Side-chain requirements of a minibinder against a Salinibacter DUF6884 protein

A surface that mixes charged, polar and nonpolar groups poses a problem of compensation: a binder must cover the nonpolar parts while repaying each polar group for the water it displaces. The site considered here, on the DUF6884 domain-containing protein from Salinibacter sp. 10B, is such a surface. Its helices and loops present lysine and arginine side chains, exposed backbone, and a patch of proline, leucine and methionine.

The target sequence is: MTKRVALVSCVKSKQLRSARAADLYTSPLFLGFRAYAEAVADEWFILSAKHGLLAPGDVVAPYETTLNKAGVAERRRWAERVQEQLLEVLTPGSDVVILAGQRYREHLVPFLRELGHSVAIPLEGLQMGQQLQWLNAWREGSILHN

The starting minibinder, of 63 residues, is: MDKEKMKSIYERAKNDPEFGKMFFSYPDDLLNEEGEEINYSDEMLDLMDDFLEFYYYEYILPQ

Predicted complex (target, then binder):
Amino acid sequence: MTKRVALVSCVKSKQLRSARAADLYTSPLFLGFRAYAEAVADEWFILSAKHGLLAPGDVVAPYETTLNKAGVAERRRWAERVQEQLLEVLTPGSDVVILAGQRYREHLVPFLRELGHSVAIPLEGLQMGQQLQWLNAWREGSILHN
Amino acid sequence: MDKEKMKSIYERAKNDPEFGKMFFSYPDDLLNEEGEEINYSDEMLDLMDDFLEFYYYEYILPQ
């Protein structure tokens, strides 16, 4: 059976003290991403602008780093770090679901596909308000399965 | 967060697509119509985040 892995982007709003990574981020967008990831995937990770790839149970301090303020070279270096981390945790031929903005996924999607993983981006092309609506509708009784 | 300010932003965003892009495109599509990256100020990014929280709790969750 193919392993399903979700990658979830971090968000700016965070707890004031160290917490498990899954509990650090407080925005409705992240809460929606987490709920989706936990429902559809066998395993999920957080794409942290500061730390790269985080497991949900990793304890981390709040931080202010964001790729939304990073230039092209910085985003590339970040992605290369995450690529190395992904090689350590992904089973060959996994189905990968990405819940992350373009600046987080831009260098991860081609990398994952070249390695033989399938990649789905369920919210691709949706504006952020549409993403919140989609996630809320999905949680409220959607019968859609991946 | 100032709910009256956020409601004013919401009403404007519904009626002005260019204004609305700022509040609904973050963080996925930070590109202008030419495909060039837009670098919003820290203050604007914070406002956009506050708006998404407002929008969720006032218009999405109660549904």

All structures and outcomes here are computed predictions, and none is a measurement. At each step, a script makes one or more replacements in the best design so far.

1. E37G removes the side chain of Glu37, a binder loop residue that forms salt bridges with the target's Arg75 and Arg103 and lies near its like-charged Glu106. If the binder undergoes this replacement, the complex is predicted to form less readily, so the starting design stands. The variant cannot be placed reliably on the target. Loss of the salt bridges is a likely cause, and glycine may also loosen the loop.

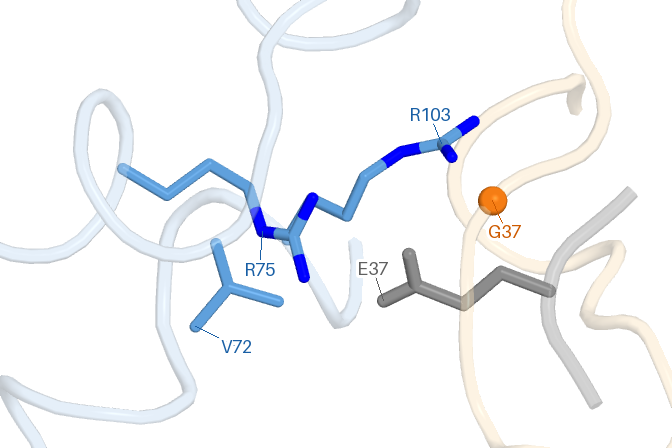
E37G beside target Val72, Arg75 and Arg103, with the old side chain in gray, the new one in orange and target residues in blue. Dashes in these pictures mark polar contacts in a single prediction; the description keeps to bonds found in a majority of the models.

2. L52E puts a carboxylate in the binder's third helix, where Leu52 rests against the target's Met128 and Leu132. All told, the variant is predicted to bind more strongly, and it becomes the best design so far. Glu52 hydrogen bonds to target Ser27 and the backbone of Leu29 while touching Pro28 and Met128; the binder's Glu53 and Tyr57 lose contact with that proline. Glutamate probably suits this edge of the nonpolar patch because its methylene groups preserve some packing while its tip reaches polar partners that leucine cannot use.

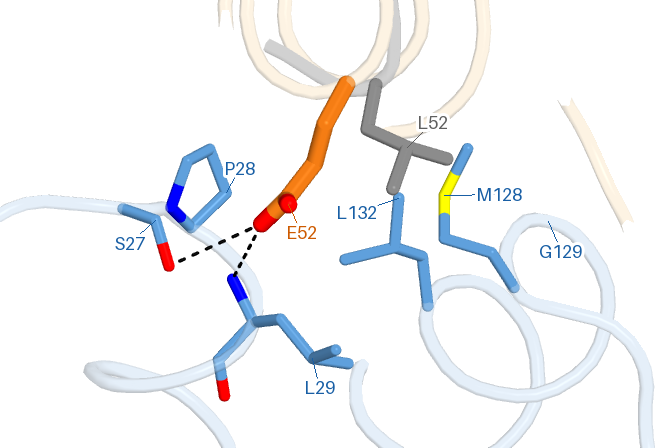
L52E with target Ser27, Pro28, Leu29, Met128 and Leu132.

3. Y40D replaces a binder loop tyrosine that only grazes the target's Asn68 and Lys69. If it is introduced, the computed verdict for binding is impairment, and Tyr40 stays. No dependable bound arrangement emerges. The tyrosine's slight contacts do not explain the loss, although the ring might help shape its own loop.

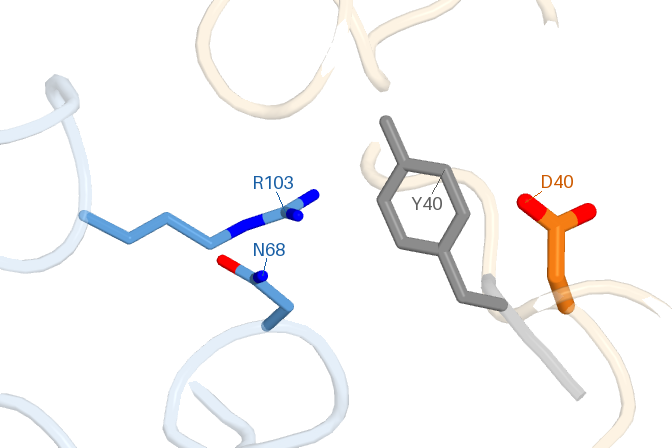
Y40D with target Asn68 and Arg103.

4. F24I and I60V are made together. In the binder's second helix, Phe24 touches target Gln127 and shares a backbone hydrogen bond with Met128; in the third, Ile60 lies against target Leu132, Gln133 and Asn136. Predicted binding strength seems level with that of the best design so far, and neither replacement is kept. Both new residues reproduce the old contacts, which may explain the tolerance, though binder Tyr26 no longer packs against target Asn68.

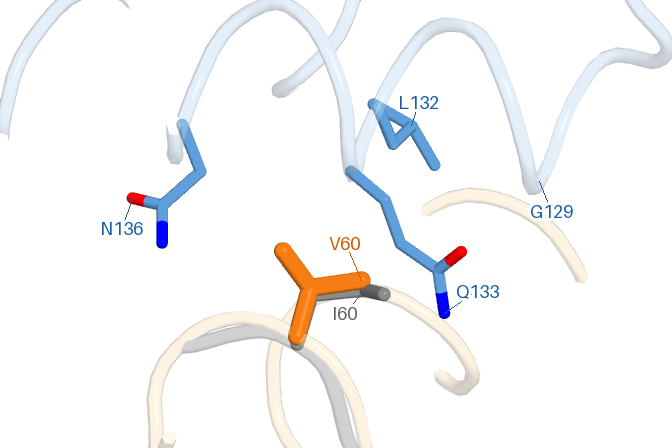
I60V with target Gly129, Leu132, Gln133 and Asn136.

5. Y26T shortens Tyr26, a binder loop residue that leans on the target's Asn68 and hydrogen bonds to it. In the model, this renders the binder stickier toward the target, and it is carried forward. Thr26 meets target Met128 instead, while binder Pro27 takes up contact with Asn68. Binder Asp28 gains packing against target Gly101 and a backbone hydrogen bond with Arg103, giving up a hydrogen bond to the Gln102 backbone and a salt bridge with Arg105. The smaller residue plausibly lets the whole loop settle more favorably.

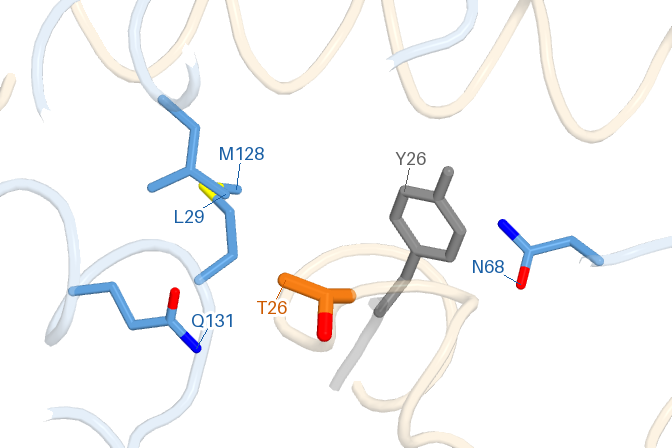
Y26T with target Leu29, Asn68, Met128 and Gln131.

6. E37K reverses the charge of binder Glu37, which now pairs with target Arg75, rests on Arg103 and remains near Glu106. The likely effect, as computed, is that binding gets weaker, so glutamate is retained. Lys37 touches both arginines but forms no salt bridge, and binder Asp29 loses contact with target Gly101. Packing alone appears not to compensate for the lost charge pair.

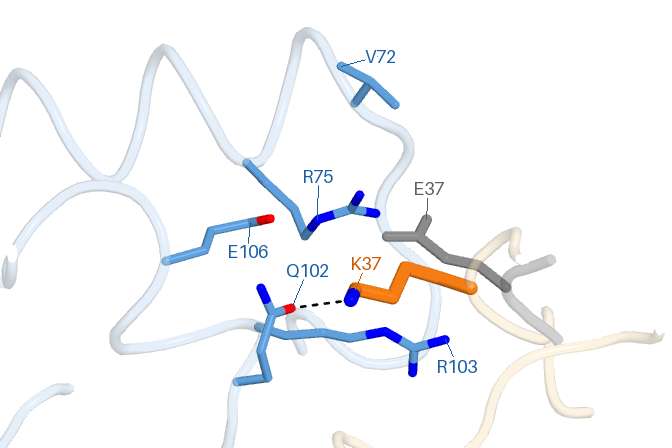
E37K with target Arg75, Arg103 and Glu106.

7. E52F and Y55R both alter the binder's third helix. Glu52 hydrogen bonds to target Ser27 and the Leu29 backbone and touches Pro28 and Met128, while Tyr55 covers target Met128 and Gly129. With these replacements, the complex is expected to form far less readily, and both are discarded. The model finds no convincing placement. Phenylalanine cannot make the glutamate's hydrogen bonds, and arginine brings charge to a largely nonpolar contact, but their shares of the loss cannot be separated.

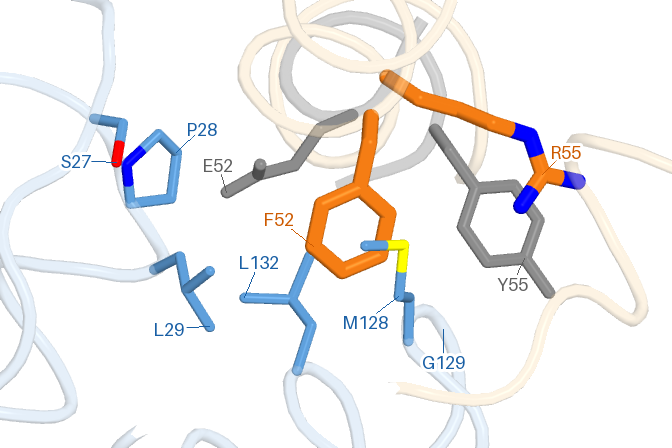
E52F and Y55R with target Ser27, Pro28, Leu29, Met128 and Gly129.

8. D49Y and I60Q fall in the same helix, where Asp49 brushes the target's Lys12 and Ser13, and Ile60 sits against its Leu132 and Gln133. All told, the double variant binds far more weakly in the prediction and is set aside. Its position on the target is uncertain. A bulky ring at 49, a polar amide at the packing position 60, or both could be responsible.

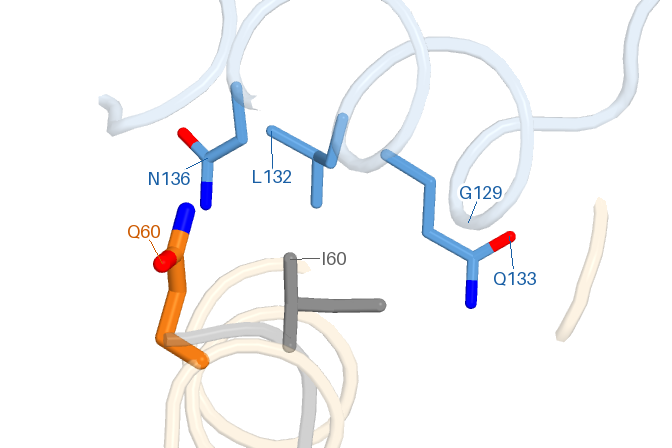
I60Q, with the variant laid onto the earlier design's pose, beside target Gly129, Leu132, Gln133 and Asn136.

9. L30S puts a small polar residue in place of binder Leu30, a loop residue in marginal contact with target Arg103. If it is introduced, the predicted verdict is no change, and it is not adopted at this step. Ser30 is just as peripheral, consistent with a small direct role. Binder Tyr55 loses contact with target Met128, and binder Tyr56 a hydrogen bond to target Asn136, at no evident net cost.

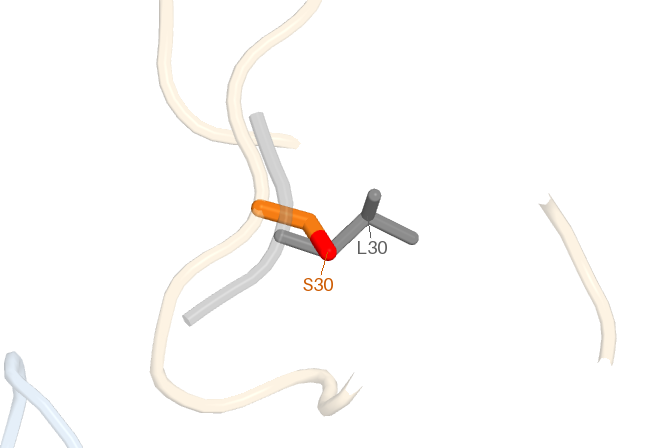
L30S, with no target residue close enough to be drawn.

10. S25A removes the hydroxyl of binder Ser25, a loop residue that skims the target's Gln127 and Met128. Modelled affinity seems about equal to that of the best design so far, which is retained. Ala25 makes the same light contacts, suggesting that the hydroxyl contributes little. Nearby, binder Asp28 loses its backbone bond with target Arg103 and its packing against Tyr104, and binder Asp29 leaves target Gly101.

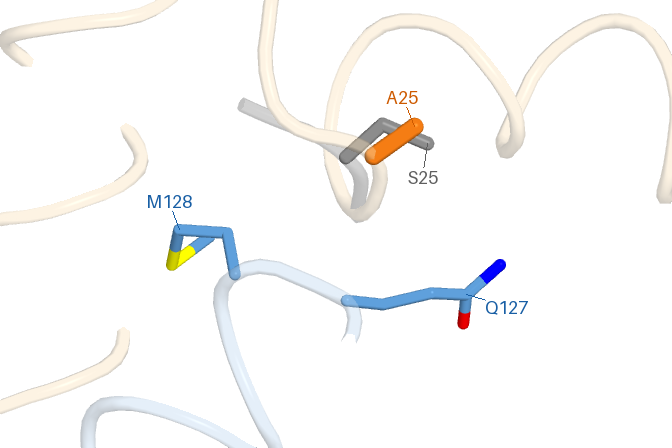
S25A with target Gln127 and Met128.

11. E37R places a guanidinium group where binder Glu37 bridges to target Arg75, touches Arg103 and neighbors Glu106. The replacement is predicted to render the binder less sticky, and it is dropped. Arg37 lies against target Arg103, bringing like charges together, and binder Asp28 and Asp29 lose the same contacts as in step 10. Glycine, lysine and arginine all forfeit the carboxylate, so its attraction to the target's arginines probably outweighs any repulsion from Glu106.

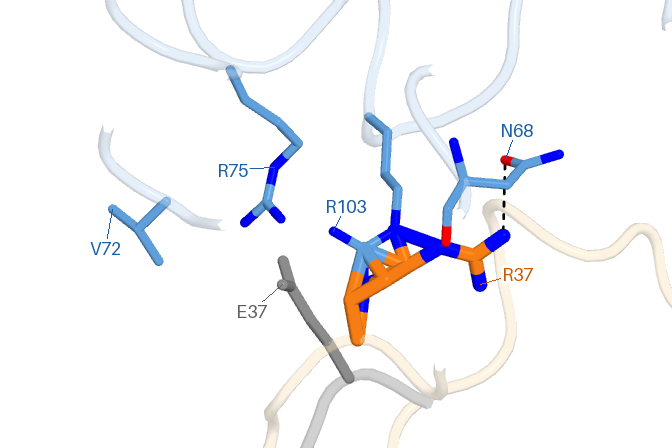
E37R with target Asn68, Val72, Arg75 and Arg103.

12. F23M and L30S change two peripheral binder residues: Phe23, in the second helix, scarcely reaches target Met128, and Leu30 scarcely reaches target Arg103. The expected effect is that binding gets much stronger, and both are carried forward. The new side chains remain marginal, but binder Phe24 now packs against target Met128 and Gly129, and binder Asn39 hydrogen bonds to target Arg103. Binder Tyr40 and Leu45 lose packing against target Asn68, and Leu45 against Lys69 too. Because L30S alone is neutral in step 9, the gain seems to require Met23, alone or together with Ser30. Its flexible chain may allow the neighboring ring to seat better.

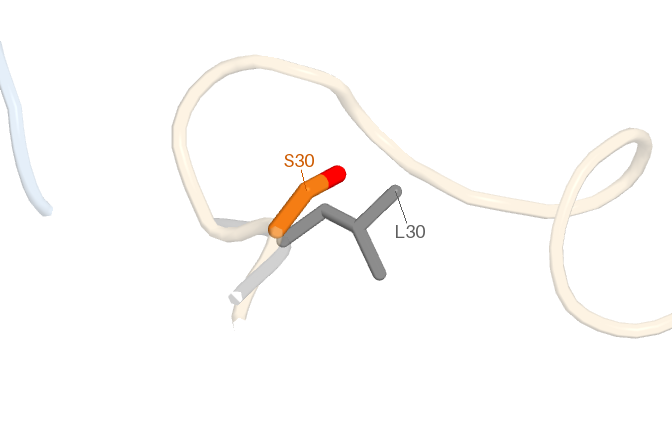
L30S, one of the paired replacements, with no target residue near enough to show.

13. S25A is made in this updated binder, where Ser25 lightly touches only target Met128. If the binder undergoes the replacement, the complex is predicted to form about as readily, and serine stays. Ala25 keeps the faint contact. Binder Asn39 loses its hydrogen bond to target Arg103, which suggests that this bond is not the main source of the preceding gain.

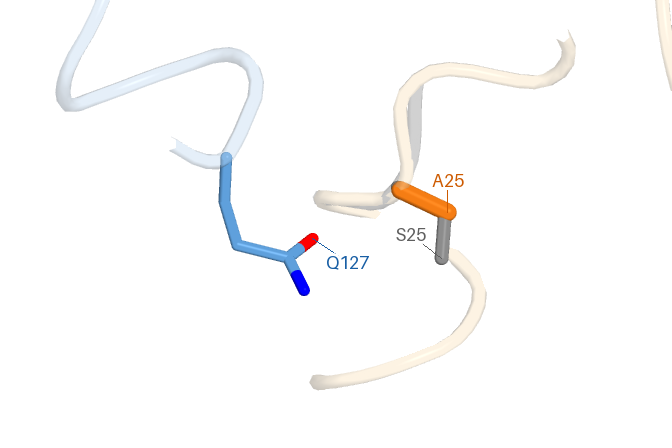
S25A with target Gln127.

14. K21P and D28I are introduced together. Binder Lys21, in the second helix, just reaches target Gln127, whereas the loop residue Asp28 nestles against target Gly101 and Tyr104 and pairs its backbone with those of Gln102 and Arg103. Overall, the variant is computed to bind far more weakly, and it is rejected. No reliable complex is obtained. Proline may disrupt the helix, and a branched nonpolar residue may distort the loop; either could account for the result.

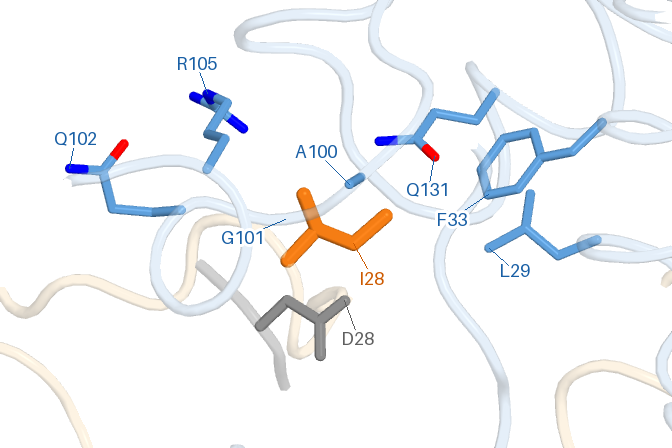
D28I with target residues including Gly101, Gln102 and Arg105.

15. N32D adds a negative charge at binder Asn32, a loop residue with no persistent target contact. The modelled verdict for binding is no change, so asparagine remains. Asp32 also stays clear of the target, which probably explains the indifference, although the backbone of binder Tyr40 gains a hydrogen bond to target Lys69.

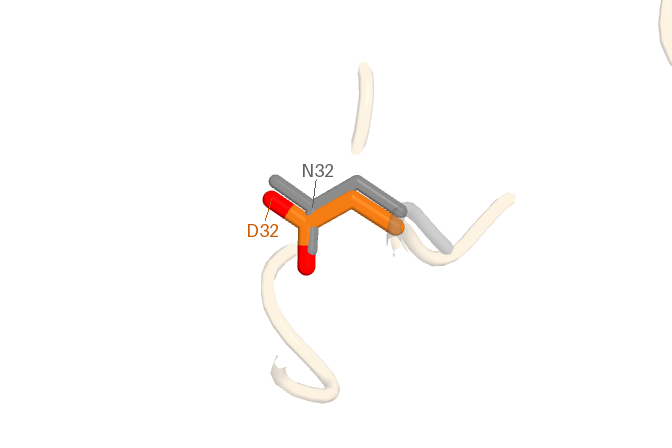
N32D, with no target residue within drawing range.

16. N39R lengthens the binder loop residue Asn39, which hydrogen bonds to target Arg103. Computed binding strength seems level with that of the best design so far, and the replacement is not kept. Arg39 bonds to the backbone of target Ala70 but approaches the like-charged Arg75. Target Asn68 gains hydrogen bonds with the backbones of binder Pro27 and Tyr40, and contact with binder Leu45. These additions may offset the repulsion and the lost bond.

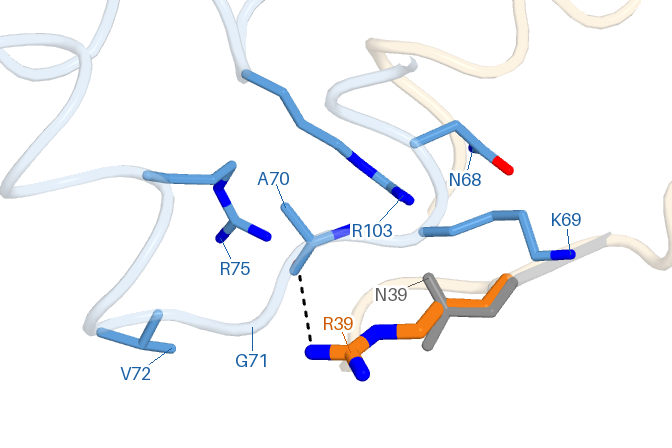
N39R with target Asn68, Ala70, Arg75 and Arg103.

17. E52K reverses the charge of binder Glu52, which hydrogen bonds to target Ser27 and the Leu29 backbone while lying against Pro28, Leu29 and Met128. In the prediction, this renders the binder far less sticky, and Glu52 is retained. The variant has no well-defined bound position. Lysine offers methylene groups, but its tip cannot accept hydrogen bonds. Since leucine also fares worse, as does the pair containing phenylalanine, the site appears to favor an acceptor.

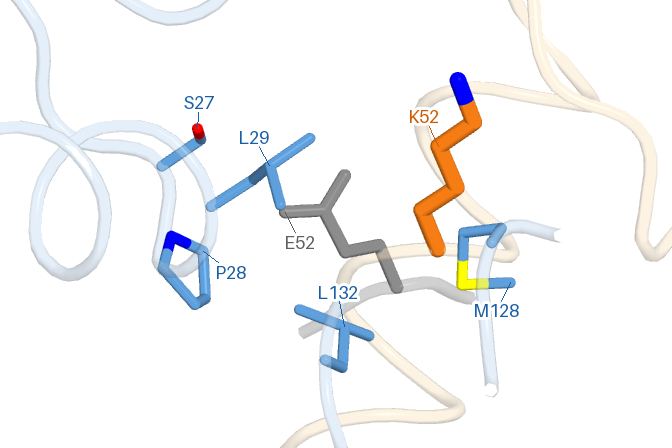
E52K with target Ser27, Pro28, Leu29, Met128 and Leu132.

18. S25A and N39E alter binder Ser25, at the fringe of target Met128, and binder Asn39, the hydrogen-bond partner of target Arg103. The predicted effect is that binding gets neither stronger nor weaker, and neither is adopted. Ala25 remains marginal, Glu39 finds no lasting partner, and binder Leu45 regains contact with target Lys69. Tolerance of either charge suggests that position 39 contributes little.

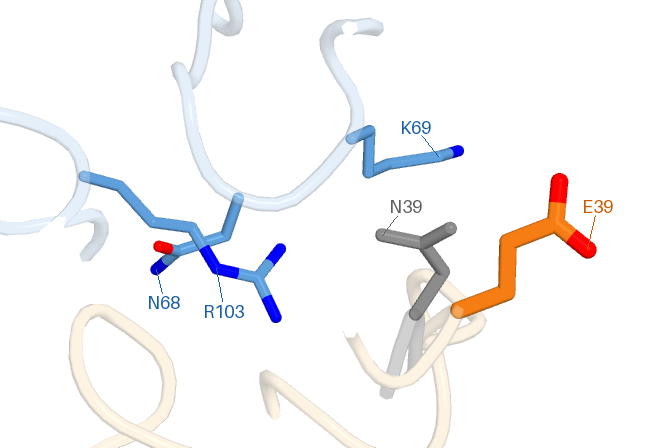
N39E with target Asn68, Lys69 and Arg103.

19. F24I removes the ring of binder Phe24, which shares a backbone hydrogen bond with target Met128 and lies against Met128 and Gly129. With this replacement, the complex is predicted to form far less readily, so Phe24 stays. No trustworthy arrangement is found. The same replacement is tolerated alongside I60V in step 4, when the phenylalanine touches target Gln127 instead. Its packing since step 12 may have made the ring important, although other differences between the two variants could also matter.

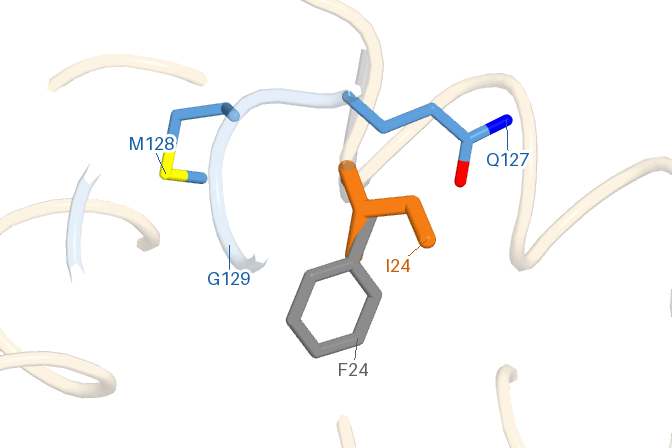
F24I with target Gln127, Met128 and Gly129.

The best design overall is that of step 12, which carries F23M, Y26T, L30S and L52E. Its interface is modelled with confidence, and it is predicted to bind far better than the starting design.

Its sequence is: MDKEKMKSIYERAKNDPEFGKMMFSTPDDSLNEEGEEINYSDEMLDLMDDFEEFYYYEYILPQ

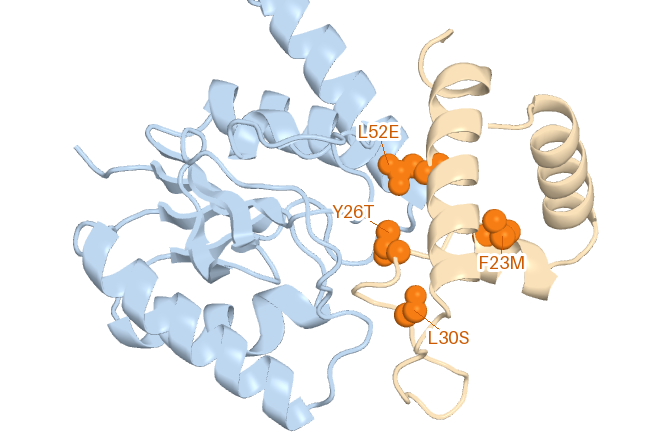
The whole final complex, with the target in pale blue, the binder in pale orange and side chains that differ from the start as orange spheres.

The predictions favor a binder that surrounds the target's Met128 while satisfying the polar groups beside it. Binder Phe24, Thr26, Phe51 and Glu52 all touch this methionine. In the final setting, position 24 favors the aromatic ring over isoleucine, with methionine next door at 23 in the company of Ser30. Position 26 favors threonine over tyrosine, and position 52 a carboxylate that reaches target Ser27 and the Leu29 backbone. Binder Tyr56 and Ile60 extend the packing to target Leu132, although the case for a nonpolar residue at 60 rests on contacts and paired replacements.

Across the basic part of the site, the predictions favor glutamate at binder position 37, facing target Arg75. Binder Asp29, Asp42 and Asp46 pair with target Arg105, Lys69 and Lys12, respectively, and binder Asp28 bonds to the target backbone, though none of these is tested alone. Tyrosine is preferred to aspartate at binder position 40, whereas 25, 32 and 39 tolerate the replacements tried. The changes to avoid are positive charge at 37 or 52, glycine at 37, isoleucine at 24 in the final setting, and the pairs E52F with Y55R, D49Y with I60Q, and K21P with D28I.